# Reshaping a minibinder for L-ectoine synthase

The binder covers a patch of strands and loops on Nocardia L-ectoine synthase, where acidic side chains surround two isoleucines and a histidine.

Target sequence: MIVRTIRDITGTDRQVDTDHWISKRIVLSDDDVGFSYHETTVAAGTETPLHYPDYIEAVWLIEGHGHLIDRDSETAHTLAPGTMYLLDGHERHTIIADTRLRMYCVFAPAVPPGSD

Starting binder, 69 residues: GMSEAEKERELRLWRRAAKQILREARERKAAGRSSRLSPSERRIVRRFLEAARQVPPEVAEEAEREALQ

Modelled complex:
């Protein structure tokens, strides 16, 4: 059994910071469970293009508002508290944050330590 | 610089996204709700208008007409 809090991992090497987002990695490949689990915070007023060609990602938005652009299908989706999206096709996508966004992200396979 | 093909791809992306945003706003208004665009919705429309400025005027005008359908 593994128990971690966001406080336990804040400021450690399980936290990855970029200009647009901060990822706090609750579960990583070192935990040997086949998936990763992250809390991600996206800065208000940002537009962030993303692409994870080697992973499936599921995201649950807890806080904030914005839009998700699927760059492959060229469609827009509203982001609001309770929105879930699944990148089962390795889609190129853009997150547009109206406010700060707080979300929980699962990646499969597991993300290695220190990866973005 | 972007190539002409890249400019056209950007225009298609933002035209389709802007069309969706503008349609949803009209639907909200028709339902008696606010048609005001959120900050991200305004950014999407702005990205479309910026992409339209990178193409010949005839292409831009056609794209603008289509986005309002």

All structures, and all verdicts on binding, are computed rather than measured. Each variant is built from and compared with the reference, the best design so far. Residues belong to the binder unless marked as the target's.

## Arginine in place of Ile21, glutamate in place of Ser40

Ile21 grazes target His67 and Ala76; Ser40 hydrogen-bonds to target His67 and Asp98. Can this variant out-bind the reference?

No, it is predicted to fall far short, with no reliable pose. Glutamate may crowd serine's niche and repel Asp98.

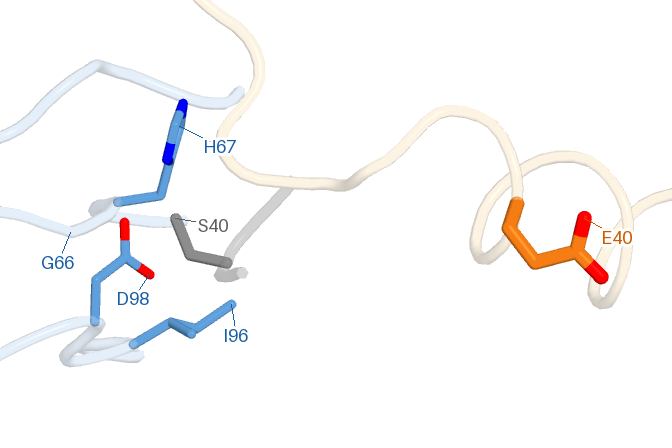
Glutamate at 40, overlaid on the reference pose near target His67 and Asp98 (old side chain gray, new orange, target blue). In every panel, a dashed line is a polar contact in that particular model; only those that persist from model to model count as bonds in the text.

## Glutamate in place of Leu13, tryptophan in place of Arg47

Leu13 rests against target Arg71 and Glu74; Arg47 salt-bridges target Glu47. Would the complex be more or less stable?

Much less stable, the prediction says, and its geometry is uncertain. Tryptophan cannot form that bridge, and glutamate may repel Glu74.

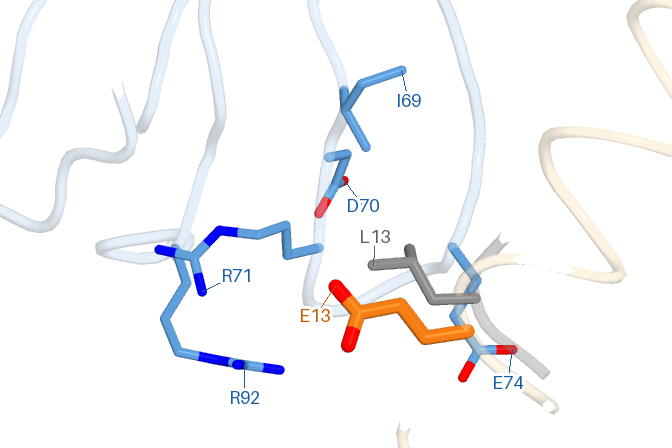
Glutamate at 13 near target Arg71 and Glu74.

## Leucine in place of Glu41, lysine in place of Arg43

Glu41 touches target His67; Arg43 lies against target Ile96 and bridges target Glu47. Would these changes hurt the binder's grip?

Yes, predicted binding weakens sharply, leaving no dependable placement. Lysine keeps the charge, so arginine's reach or Glu41's polarity may matter.

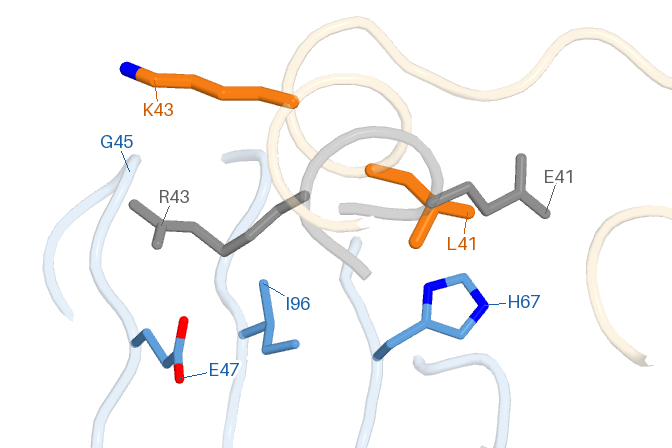
Leucine 41 and lysine 43, overlaid near target Glu47, His67 and Ile96.

## Lysine in place of both Glu10 and Arg12

Glu10 pairs with target Arg71; Arg12 brushes target Glu74. Does this variant lose or gain affinity?

It loses predicted affinity, and its pose is doubtful. Lysine at 10 plausibly turns attraction into repulsion.

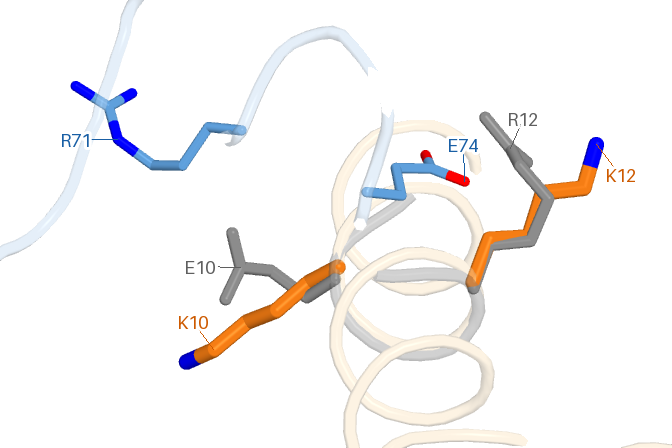
Lysines 10 and 12 near target Arg71 and Glu74.

## Histidine in place of Glu10, tyrosine in place of Arg12, glycine in place of Pro39, alanine in place of Ser40

Besides the contacts of 10, 12 and 40, this involves Pro39, which leans on target Asp98. Worth making?

Probably not; binding is predicted to plunge, without a credible pose. Alanine lacks serine's hydroxyl and glycine may loosen the second helix, among several possible causes.

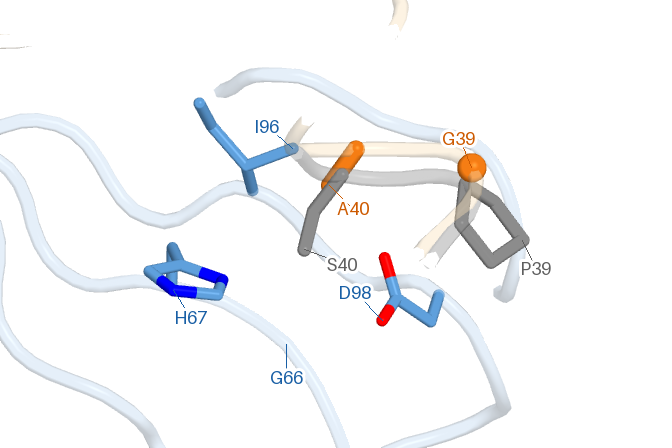
Glycine 39 and alanine 40, overlaid near target His67 and Asp98.

## Proline in place of Glu41, asparagine in place of Arg47

The old residues meet target His67 and Glu47, respectively. Can the variant beat the reference?

No, it trails badly in prediction and finds no settled position. Proline may distort the helix, and neutral asparagine cannot salt-bridge.

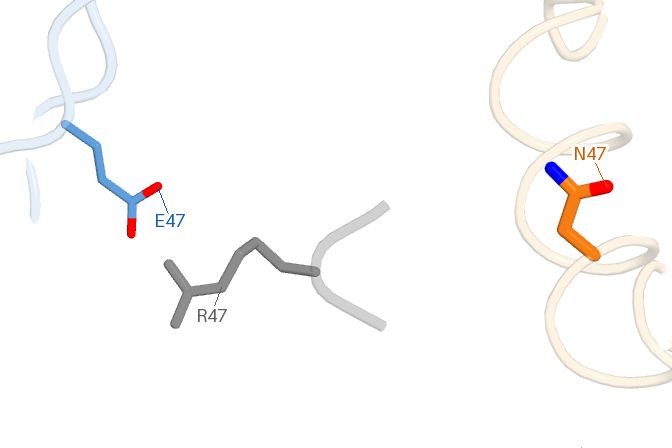
Asparagine 47, overlaid near target Glu47.

## Lysine in place of Arg9, isoleucine in place of Ser38, leucine in place of Ile44, methionine in place of Arg47

Arg9 and Ser38 barely reach the target. Ile44 nestles against target His67, Ile69 and Ile96, and Arg47 supplies its bridge. Is the resulting complex more stable or less?

Far less, as modelled, with no trustworthy arrangement. Lost charge at 47 or altered shape at 44 could be responsible.

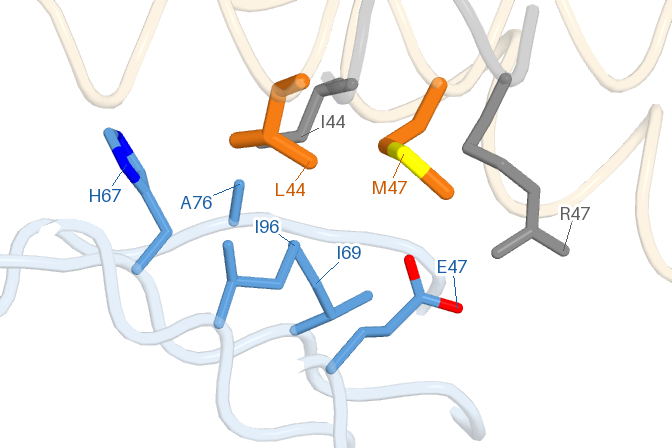
Leucine 44 and methionine 47 near target Glu47, Ile69 and Ile96.

## Alanine in place of Glu10, glutamine in place of Arg47

These residues pair with target Arg71 and Glu47, respectively. Would the grip suffer?

Yes, severely in the prediction, which yields no firm pose. Removing two salt bridges together is the likely cause.

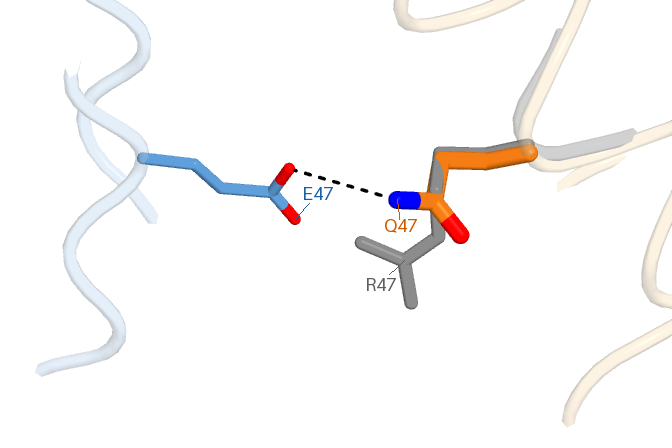
Glutamine 47 near target Glu47.

## Lysine in place of Glu41, threonine in place of Ile44

Both old residues contact target His67, and Ile44 also covers the target's isoleucines. Is affinity lost or gained?

A large loss is predicted, with placement unresolved. Smaller, polar threonine probably suits that greasy patch poorly, though the charge reversal may contribute.

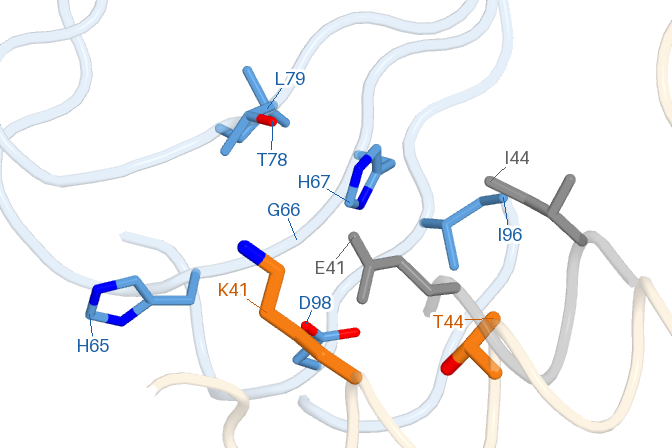
Lysine 41 and threonine 44, overlaid near target His67 and Ile96.

## Alanine in place of Arg9, tyrosine in place of Glu10, leucine in place of Trp14, glycine in place of Ser38

Arg9 and Ser38 are marginal, Glu10 bridges target Arg71, and Trp14 covers target Ile69. Are these changes worthwhile?

Probably not; predicted binding drops steeply and no convincing pose emerges. Losing both the bridge and the broad ring may explain it.

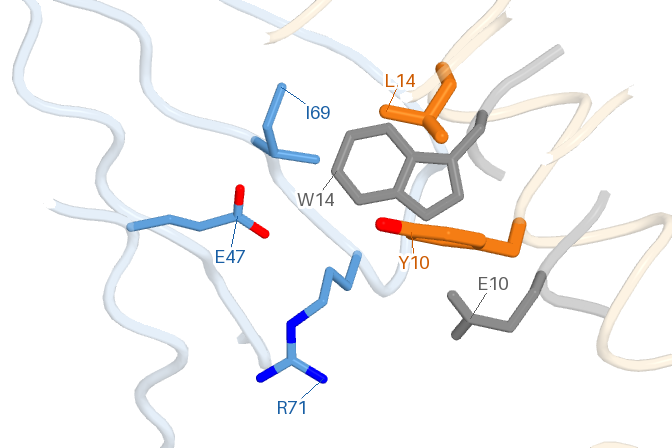
Tyrosine 10 and leucine 14 near target Ile69 and Arg71.

## Serine in place of Arg12, glutamate in place of Arg36

Arg12 skims target Glu74; Arg36, in a loop, has no lasting contact. Can this variant outdo the reference?

Yes, it is predicted to, and becomes the reference. Ser12 and the backbone of Leu13 now hydrogen-bond to target Glu74, perhaps because the smaller side chain lets the helix approach. Glu36 makes no steady contact, but an indirect contribution remains possible.

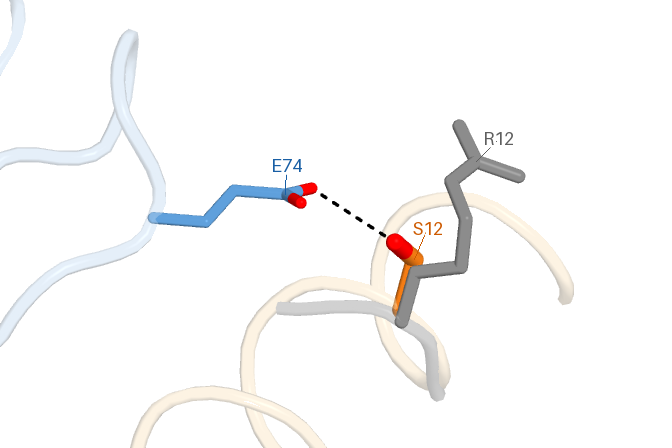
Serine 12 near target Glu74.

## Tryptophan in place of Ser12, asparagine in place of Arg16, arginine in place of Gln20, valine in place of Ile44

Ser12 and Arg16 hold target Glu74, Gln20 hydrogen-bonds to the backbone of target Ala76, and Ile44 covers the hydrophobic patch. Does stability rise or fall?

Computed stability falls greatly, and the pose is unreliable. Disturbing several anchors probably overwhelms the interface.

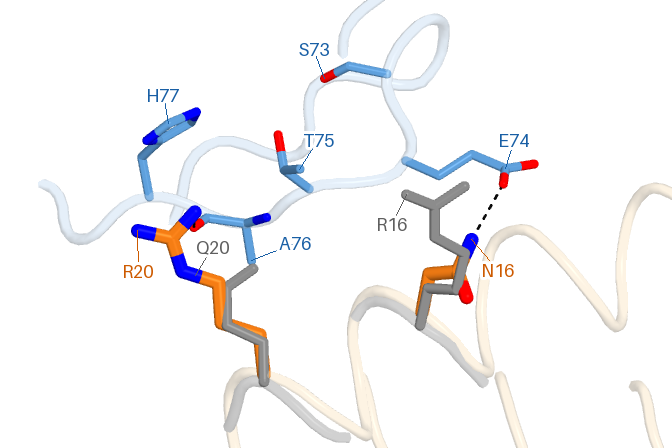
Asparagine 16 and arginine 20 near target Glu74 and Ala76.

## Glutamate in place of both Arg33 and Leu49

Neither residue steadily touches the target. Would replacing them hurt the grip?

No, predicted binding improves, and this becomes the reference. Neither glutamate engages the target, so contacts do not explain the gain.

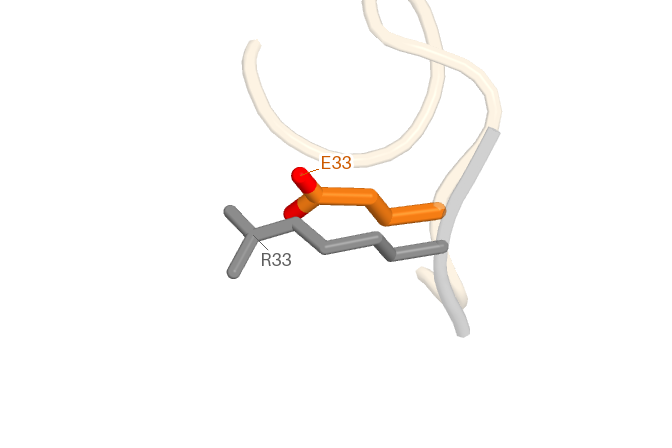
Glutamate 33, with no target residue close enough to draw.

## Arginine in place of Ser12, valine in place of Leu13

Both hydrogen-bond to target Glu74, Leu13 through its backbone; Leu13 also lies against target Arg71. Does affinity go up or down?

Down, by prediction. Arg12 bridges Glu74, but Val13 loses the backbone bond and the Arg71 contact. Trp14 gains packing with target Ile96 and Ile21 with target His67, while Ser40 loses its packing with that histidine. Valine, shorter and less helix-friendly, may shift the fit.

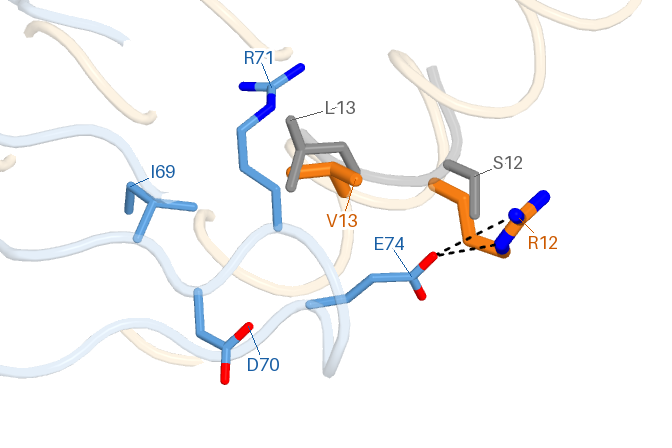
Arginine 12 and valine 13 near target Arg71 and Glu74.

## Leucine in place of both Arg16 and Ala17, phenylalanine in place of Ser40, lysine in place of Glu41

Arg16 bridges target Glu74, which Ala17 just reaches; Ser40 and Glu41 meet target His67. Worth trying?

Probably not; a major decline is predicted, with no clear pose. Phenylalanine seems too bulky for serine's niche, and leucine cannot keep Arg16's bridge.

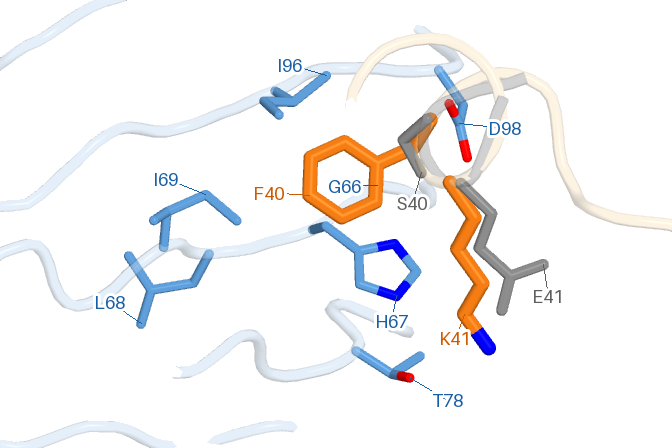
Phenylalanine 40 and lysine 41, overlaid near target His67 and Asp98.

## Glutamate in place of Leu13, valine in place of Arg47

Leu13 adjoins target Arg71 and Glu74; Arg47 pairs with target Glu47. Can this variant bind better?

No, it is predicted to be far weaker, its placement uncertain. Again, an acid near Glu74 and a missing bridge are plausible causes.

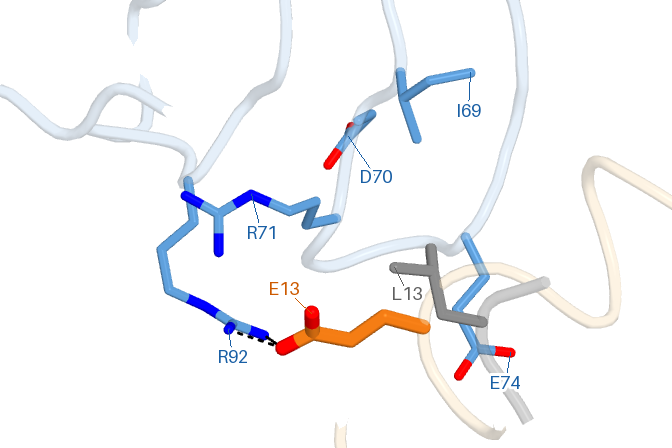
Glutamate 13 near target Arg71 and Glu74.

## Aspartate in place of Glu41, leucine in place of Ile44

Both sit against target His67, with Ile44 also on target Ile69 and Ile96. How stable would the complex be?

Much less stable in the model, with no secure pose. Charge and hydrophobicity are preserved, suggesting that shape matters at one or both positions.

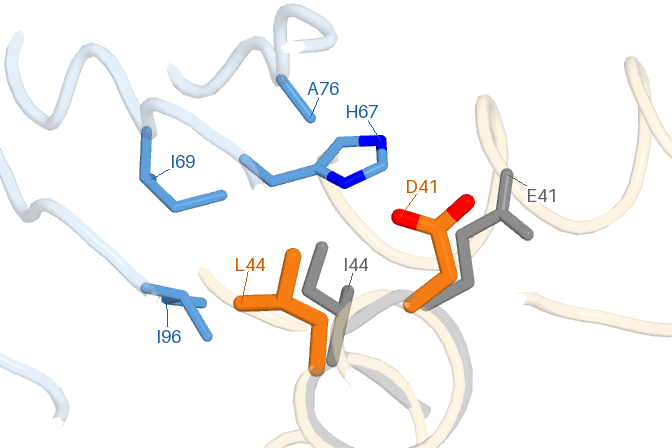
Aspartate 41 and leucine 44, overlaid near target His67, Ile69 and Ile96.

## Aspartate in place of Arg9, arginine in place of Ser12, leucine in place of Ala17, alanine in place of Glu61

Arg9 and Ala17 graze target Glu74, Ser12 hydrogen-bonds to it, and Glu61 has no steady contact. Would the grip weaken?

No, it is predicted to strengthen, making this the reference. Leu17 spreads across target Ile69, Glu74, Thr75 and Ala76, and Arg12 bridges Glu74; Asp9 and Ala61 make no lasting contacts. Leucine probably fills space that alanine leaves empty. Still, Leu17 and Arg12 each appear in losing variants, and neither is tested alone.

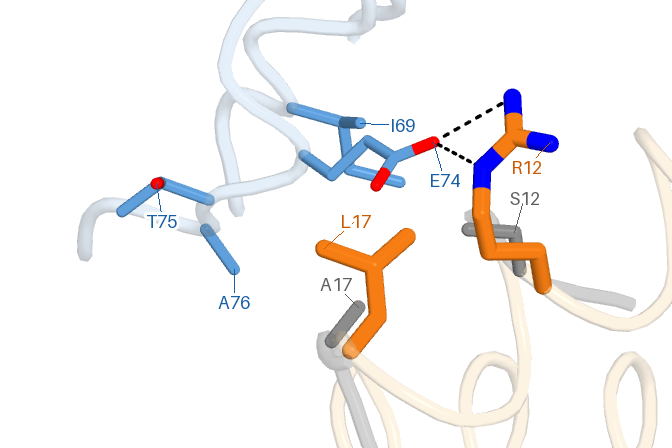
Arginine 12 and leucine 17 near target Ile69, Glu74, Thr75 and Ala76.

## What this target wants

The last variant is the best overall, with a confidently modelled interface and far better predicted binding than the start.

Final binder: GMSEAEKEDELRLWRRLAKQILREARERKAAGESSELSPSERRIVRRFEEAARQVPPEVAAEAEREALQ

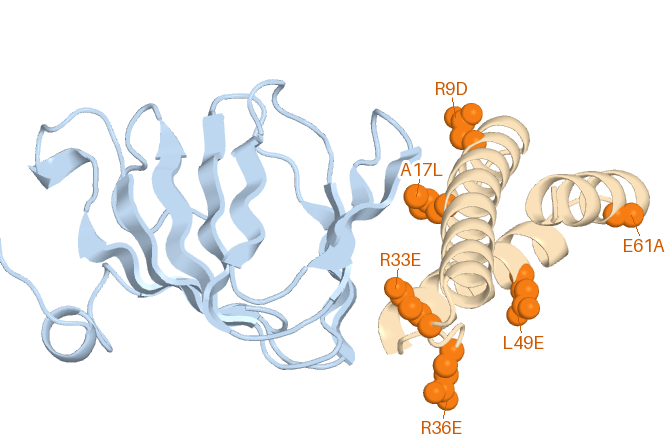
The final complex, target pale blue and binder pale orange, with side chains differing from the start as orange spheres.

The predictions favor a hydrophobic center: Trp14, Leu17 and Ile44 over target Ile69, with Ile44 also on target His67 and Ile96. Around it, they favor positive partners for the target's acids: Arg16 and Arg12 (or hydrogen-bonding serine) beside Leu13 at target Glu74, and Arg43 and Arg47 at target Glu47. Small, polar Ser40 serves target His67 and Asp98, flanked by Pro39 and Glu41, while Gln20 holds the backbone of target Ala76. Glu10 stays in every improved variant, although its bridge is absent from the final interface.

The predictions disfavor neutral residues at 47, an acid at 13, replacing Ser40, and even conservative swaps at 41 or 44. Because every variant combines changes, these preferences are inferences.